# Mutating an antibody against dihydroneopterin aldolase

The antibody covers a surface of Rhodospirillales dihydroneopterin aldolase where helices, strands and loops meet, offering a mix of nonpolar side chains, polar side chains and exposed backbone. The binder is an Fv, made of heavy-chain and light-chain variable domains. All structures and binding effects here are computed predictions, not measurements.

Target sequence: MRISEATLVLRGFEVQASIGIHDFEKAAPQRLLIDIELTLNSAARPEADHIDHVVDYDFLRTETAKLLTARHYELQETLCHDIAEFCLARSEVRHVSVYSRKPDVYPDCESVGFRLMASK

Starting design: VH: EVQLVESGGGLVQPGRSLRLSCTASGFTFGIFYMDWVRQAPGKGLEWVAEIANKFRDYHTEYAESVKGRFTISRDDSKSIVYLQMNSLRTEDTALYYCTRNVIRKGRYGPGVVMDVWGKGTTVTVSS VL: DIQMTQSPSSVSASVGDRVTITCRASQSIDYDLNWYQQKPGKAPKLLIYKADSLESGVPSRFSGSGSGTDFTLTISSLQPEDFASYFCQQRYSPPLTFGGGTKVEME

Backbone model:
Amino acid sequence: MRISEATLVLRGFEVQASIGIHDFEKAAPQRLLIDIELTLNSAARPEADHIDHVVDYDFLRTETAKLLTARHYELQETLCHDIAEFCLARSEVRHVSVYSRKPDVYPDCESVGFRLMASK
Amino acid sequence: EVQLVESGGGLVQPGRSLRLSCTASGFTFGIFYMDWVRQAPGKGLEWVAEIANKFRDYHTEYAESVKGRFTISRDDSKSIVYLQMNSLRTEDTALYYCTRNVIRKGRYGPGVVMDVWGKGTTVTVSS
Amino acid sequence: DIQMTQSPSSVSASVGDRVTITCRASQSIDYDLNWYQQKPGKAPKLLIYKADSLESGVPSRFSGSGSGTDFTLTISSLQPEDFASYFCQQRYSPPLTFGGGTKVEME
Repeated sequence: MRISEATLVLRGFEVQASIGIHDFEKAAPQRLLIDIELTLNSAARPEADHIDHVVDYDFLRTETAKLLTARHYELQETLCHDIAEFCLARSEVRHVSVYSRKPDVYPDCESVGFRLMASK
Repeated sequence: EVQLVESGGGLVQPGRSLRLSCTASGFTFGIFYMDWVRQAPGKGLEWVAEIANKFRDYHTEYAESVKGRFTISRDDSKSIVYLQMNSLRTEDTALYYCTRNVIRKGRYGPGVVMDVWGKGTTVTVSS
Repeated sequence: DIQMTQSPSSVSASVGDRVTITCRASQSIDYDLNWYQQKPGKAPKLLIYKADSLESGVPSRFSGSGSGTDFTLTISSLQPEDFASYFCQQRYSPPLTFGGGTKVEME
């Protein structure tokens, strides 16, 4: 078997976030849903079933949480850019897709969001 | 589990001071605005004070009845909000609640709610 | 400051009754009105926000309506666990203010 592509997926990561340009968004946190997909280069794929050969994806959750506790984000675009940057700083990552969305802003929409895709 | 636990209440004489604490757990404390709400025996609810998060420079607001006497503060590293109460009066006798604010999606747009409350701590100011 | 006037201050009712509580603001607050329930010896609990939206886990027998200055909380068929005090709160502008409360008691 030849593996052509391997992708690490974090989907539906729900956090309370300080995000948005409106006064009410600055006065209380809101739900934010985050999807991150990392396409890995061939050097990052494990050759054996060992923990030390596996890309540590807890990193996505912990680094995203650090960003969200460090500042108020005005725009989801800026948050997605910062997430993409720390992901692409990893040598094993070739491509990242980040999708951030606010489910609680508009009564007639499921959510409003921003998706960003980037490569080395 | 999200929890707020108040402490530091007691019986004090008028003119004395008392400090209340509210310990938070189960959520990212540092991004929330935190409020104190009190309830005198047999009476309704009265908003007391609010403290913003670090992104709003910990801005504080007070009810007129406590301004100049009470100070709200927080320690984000310990997930604690405080209420320093100086020059206590008999009318400050109440059960003091700690609560947090969050956005909810409403039919007519988003709204801010107090979704989690502690059980309260009792302050009695009596001669 | 925006004053919130609740009526009645108390009501005696039986299980199965329809109970209506009103809250009147001293000026328009659009839809920025929340309702809280408080059982004896317990902390307040959010029931309804933005005038008519039910908080998760709140039974459908509770409903809210109104806008501007006049708001209503309705319990369509009173249950034993609904004997409590109910408070409205405006979020339109600081200072945050609550209504005086309505105590719902067993007849």

Residues are numbered sequentially along each chain, not by an antibody scheme. Each mutant is made from and compared with the current lead, initially the starting design.

## Heavy-chain I103Q

Heavy-chain Ile103, in CDR-H3, rests against target Phe24, Ala28, Pro29 and Gln30, and its backbone hydrogen-bonds to that of Pro29. How does I103Q rate as a change to binding?

Neutral, the prediction suggests, so isoleucine stays. Glutamine keeps the backbone bond and the Phe24 and Gln30 contacts, which may be enough to make the lost packing on Ala28 and Pro29 tolerable.

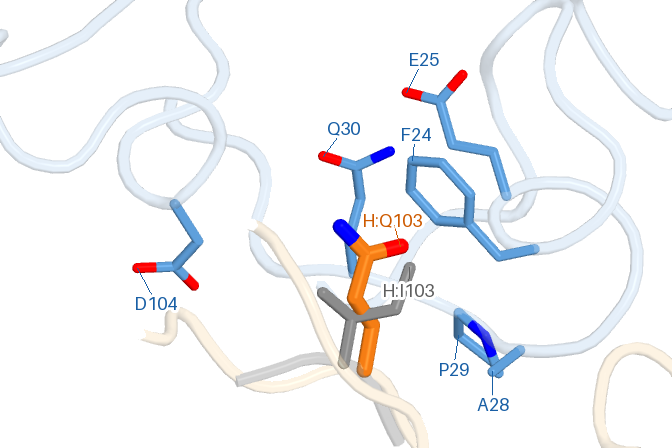
Heavy-chain I103Q, with the old side chain gray, the new one orange, and target residues including Phe24, Pro29 and Gln30 blue. Here and below, any dashes link polar atoms that lie close in one sampled model; only those that persist from model to model count as bonds in the text.

## Heavy-chain F55L

Heavy-chain Phe55, in CDR-H2, nestles against target Ser18, Ala70, Arg71 and His72. Does F55L leave binding intact?

No, it impairs predicted binding and is dropped. Leucine cannot be placed reliably, but the result suggests that hydrophobicity alone does not replace a broad, flat ring.

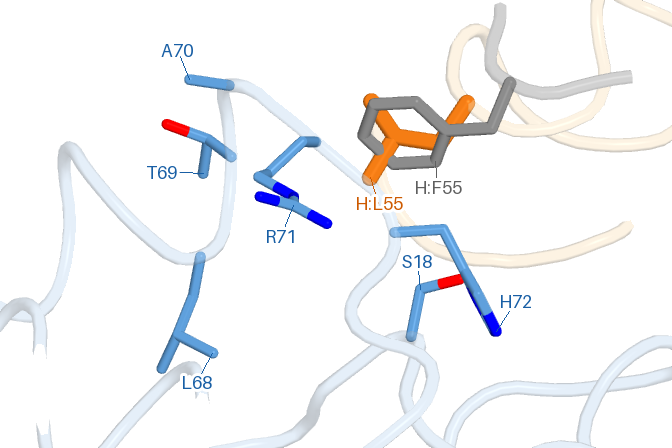
Heavy-chain F55L beside target Ser18, Ala70, Arg71 and His72.

## Heavy-chain F55D

Here a short acid replaces the same ring beside target Arg71 and His72. Would the F55D mutant outcompete the current lead?

No, it is expected to lose, and phenylalanine stays. Aspartate's position is uncertain; any attraction to Arg71 apparently fails to repay the loss of the ring.

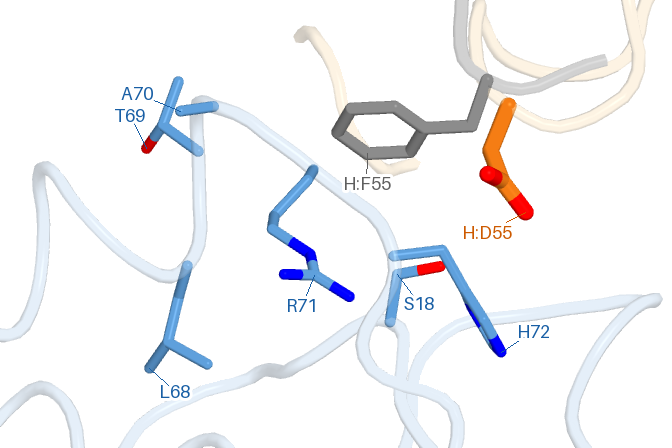
Heavy-chain F55D beside target Ser18, Ala70, Arg71 and His72.

## Heavy-chain G106L

Heavy-chain Gly106, in CDR-H3, only grazes target Pro107. Does G106L raise binding?

It doesn't; predicted binding is flat, and glycine is kept. The model gives leucine no dependable placement, so contacts cannot explain the result.

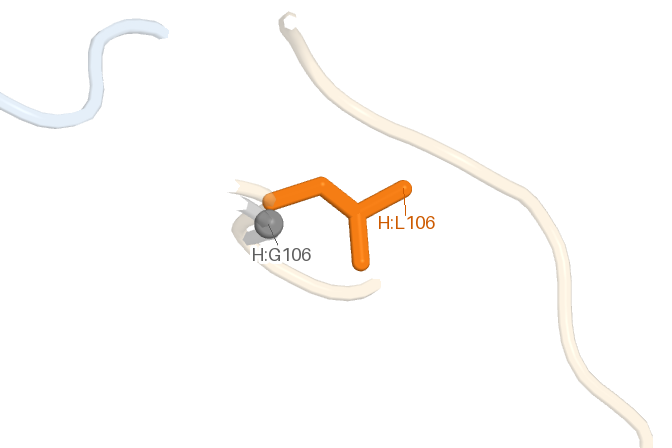
Heavy-chain G106L, with no target residue near enough to draw.

## Heavy-chain G109W

Heavy-chain Gly109 also lies just within reach of target Pro107. Should G109W be avoided?

Not necessarily; it is computed to be neutral, though it is not carried forward. Tryptophan merely brushes target Tyr106, so its large ring probably buries little surface.

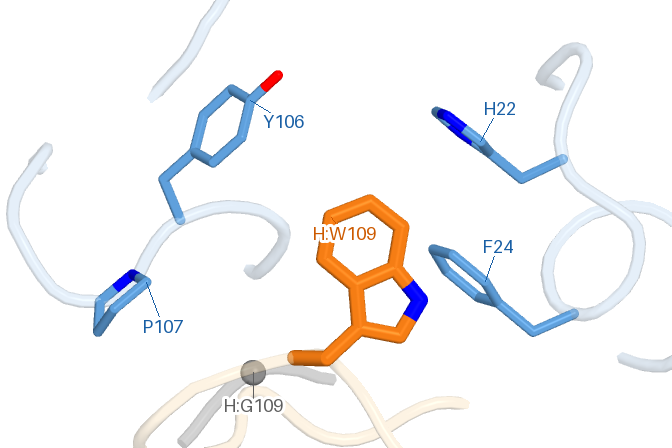
Heavy-chain G109W with target His22, Phe24, Tyr106 and Pro107.

## Heavy-chain I103M

Methionine replaces the branched heavy-chain Ile103, which contacts target Phe24, Ala28, Pro29 and Gln30. Is I103M a mutation you would regret ordering?

No, it greatly improves predicted binding, and this mutant becomes the current lead. Methionine keeps Phe24, Gln30 and the backbone bond to Pro29, and trades packing against Ala28 and Pro29 for target Asp104 and Val105. Its longer, flexible, nonpolar side chain likely helps by bridging to this second stretch of the target.

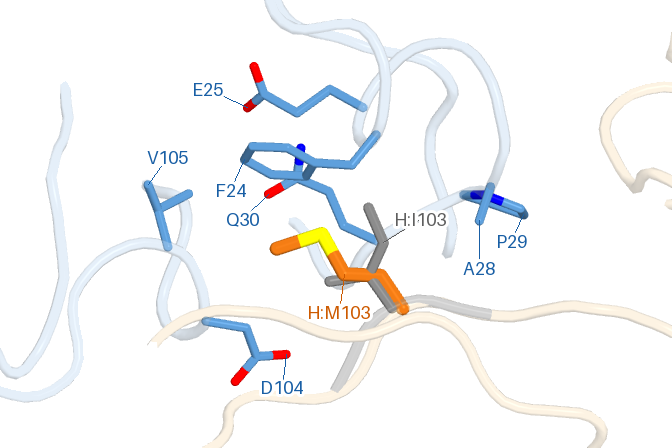
Heavy-chain I103M among target Phe24, Pro29, Gln30, Asp104 and Val105.

## Heavy-chain Y33H

In the current lead, heavy-chain Tyr33 of CDR-H1 leans on target Lys26 and Ala27 and hydrogen-bonds to the Lys26 backbone. How would you rate Y33H?

Most likely beneficial: modelled binding improves, and His33 joins Met103 in the current lead. Histidine still touches Ala27 and hydrogen-bonds to the backbones of both target residues. Heavy-chain Arg56 also gains a bond to the Lys26 backbone and no longer sits close to that lysine's positive charge. The smaller ring may allow this better polar fit.

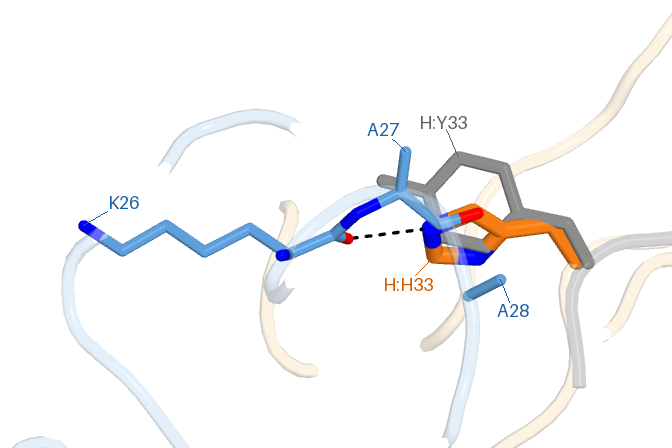
Heavy-chain Y33H beside target Lys26, Ala27 and Ala28.

## Heavy-chain M103Q

Heavy-chain Met103 spans target Phe24, Gln30, Asp104 and Val105. Does binding survive M103Q intact?

No, predicted binding falls sharply, so methionine stays. Glutamine holds Phe24, Gln30 and the backbone bond to Pro29 but loses Asp104 and Val105. It is nearly as long as methionine, so its polar tip is the likely problem.

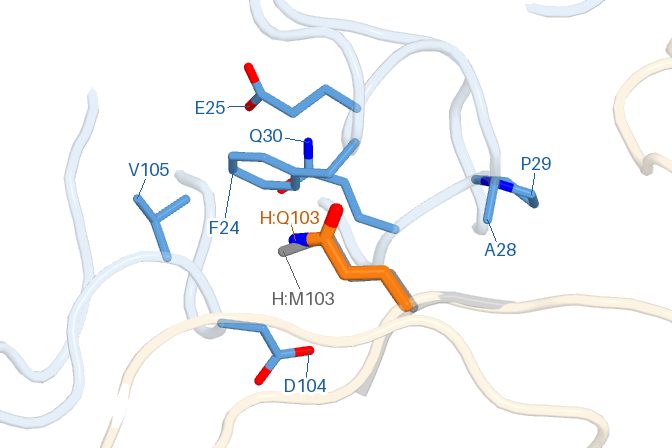
Heavy-chain M103Q among target Phe24, Gln30, Asp104 and Val105.

## Heavy-chain V102S and M103R

Heavy-chain Val102 skims target Gln16, Ala28 and Pro29, while neighbouring Met103 lies against target Phe24, Gln30, Asp104 and Val105. Would a mutant with both V102S and M103R outcompete the current lead?

No, it is predicted to lose by a wide margin, and neither mutation is kept. Neither new residue can be positioned with confidence. A charge may be costly where methionine fits, but the effects of the two mutations cannot be separated.

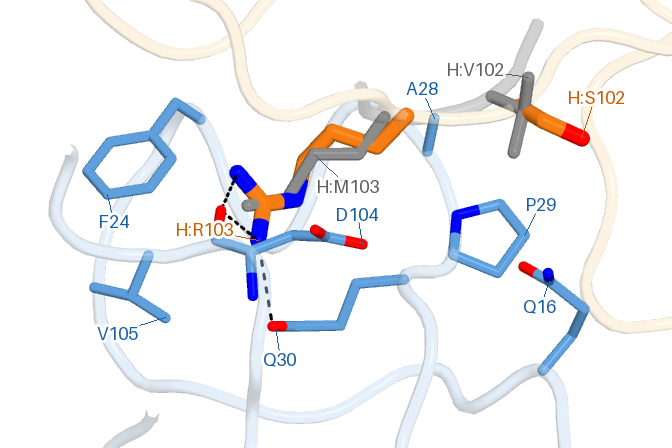
Heavy-chain V102S and M103R with target Gln16, Phe24, Pro29, Asp104 and Val105.

## Heavy-chain G109L

Heavy-chain Gly109 still makes only glancing contact with target Pro107. Would you say G109L raises binding?

It doesn't; computed binding is about level, and glycine remains. Leucine just reaches target Phe24, while contact with target Val105 passes from heavy-chain Met103 to Pro110. Packing seems to be redistributed with little added.

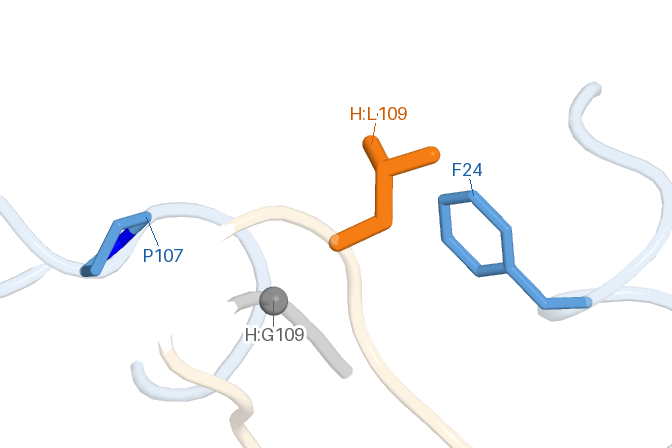
Heavy-chain G109L with target Phe24 and Pro107.

## Heavy-chain F55N

Asparagine puts a small amide where heavy-chain Phe55 meets target Ser18, Ala70, Arg71 and His72. Is F55N one to avoid?

Yes, predicted binding drops steeply, and the current lead stands. Asparagine retains only His72. Heavy-chain Ile31 picks up target Ser18, but heavy-chain Arg56 loses its bond to the target Lys26 backbone, suggesting that the ring also steadies its neighbour.

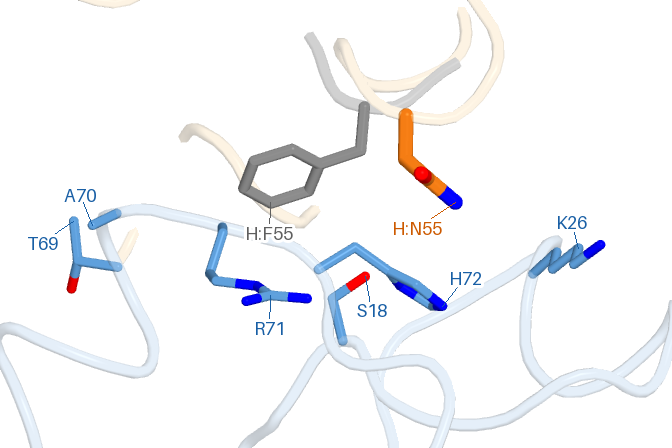
Heavy-chain F55N with target Ser18, Lys26, Ala70, Arg71 and His72.

## Heavy-chain F55S

Serine is a still smaller replacement for heavy-chain Phe55 against target Ser18 and Ala70 through His72. Would you regret ordering F55S?

Probably; modelled binding gets worse, and the mutation is set aside. Again only His72 is retained, with the same shifts at heavy-chain Ile31 and Arg56. Loss of aromatic packing fits every substitution here, though the contacts do not explain why serine costs less than asparagine.

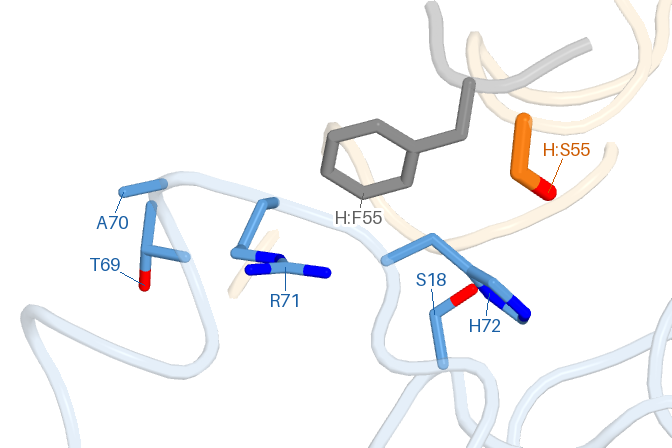
Heavy-chain F55S beside target Ser18, Ala70, Arg71 and His72.

## Heavy-chain P110V

Heavy-chain Pro110, in CDR-H3, sits against target Phe24. How does P110V rate for binding?

Harmful, by prediction, so proline stays. Valine keeps Phe24 and adds target Val105, so contacts alone do not account for the loss. Proline's constrained backbone may help hold the loop in shape.

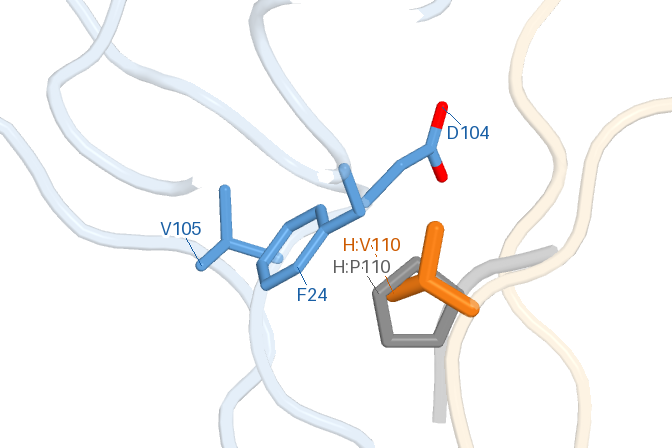
Heavy-chain P110V with target Phe24, Asp104 and Val105.

## Heavy-chain V102F and Y108R

Heavy-chain Val102 lightly touches target Gln16, Ala28 and Pro29, and heavy-chain Tyr108 has no lasting contact with the target. Do V102F and Y108R together leave binding intact?

Yes, and they improve predicted binding, so both enter the current lead. Phe102 lies across target Gln16, Pro29, Gln30 and Arg31, while Arg108 finds no stable partner. Heavy-chain Pro110 gains target Val105, and heavy-chain Lys105 loses its bond to the target Tyr106 backbone. The new ring's packing is a plausible cause, but neither mutation is tested alone, so the gain belongs to the pair.

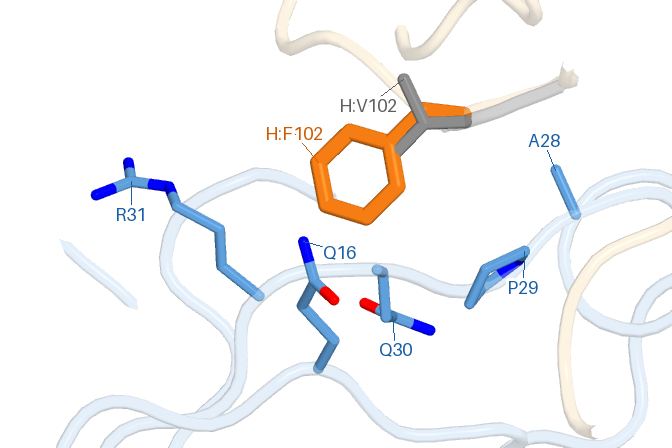
Heavy-chain V102F with target Gln16, Ala28, Pro29, Gln30 and Arg31.

## The final design

This last mutant is the best overall and is predicted to bind far better than the start, with a confidently modelled interface. It carries heavy-chain Y33H, V102F, M103 in place of isoleucine (I103M) and Y108R; the light-chain sequence is unchanged.

Final design: VH: EVQLVESGGGLVQPGRSLRLSCTASGFTFGIFHMDWVRQAPGKGLEWVAEIANKFRDYHTEYAESVKGRFTISRDDSKSIVYLQMNSLRTEDTALYYCTRNFMRKGRRGPGVVMDVWGKGTTVTVSS VL: DIQMTQSPSSVSASVGDRVTITCRASQSIDYDLNWYQQKPGKAPKLLIYKADSLESGVPSRFSGSGSGTDFTLTISSLQPEDFASYFCQQRYSPPLTFGGGTKVEME

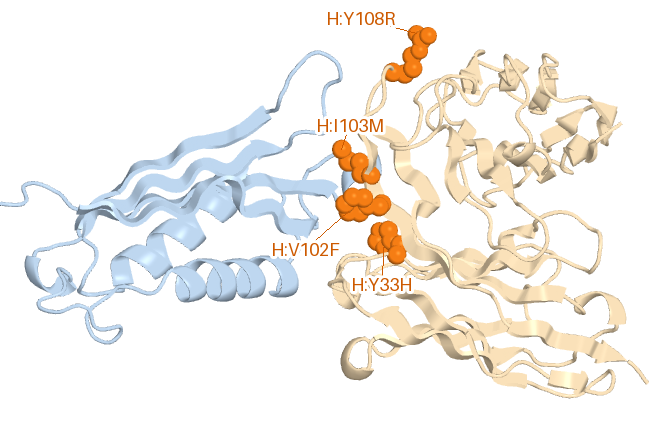
The final complex, with the target pale blue, the binder pale orange and side chains that differ from the start as orange spheres.

## What this target wants from a binder

The predictions favor an interface carried by the heavy-chain loops. Position 103 does best with methionine, long and nonpolar, reaching from target Phe24 to Asp104 and Val105. Position 55 prefers phenylalanine's ring against target Ser18 and Ala70 through His72, and position 110 prefers proline to valine. Phenylalanine at 102 is favored in combination with arginine at 108.

The modelled hydrogen bonds go to the target's backbone, with histidine preferred to tyrosine at heavy-chain position 33. Heavy-chain Lys54, Arg56 and Lys105 make further such bonds, and Ile31, Phe32 and Val112 add packing, though none of these is tested by mutation.

The predictions argue against smaller, nonaromatic residues at heavy-chain position 55, against trading Met103 for glutamine, and against combining Ser102 with Arg103. The bulkier residues tried at heavy-chain Gly106 and Gly109 bring no expected gain.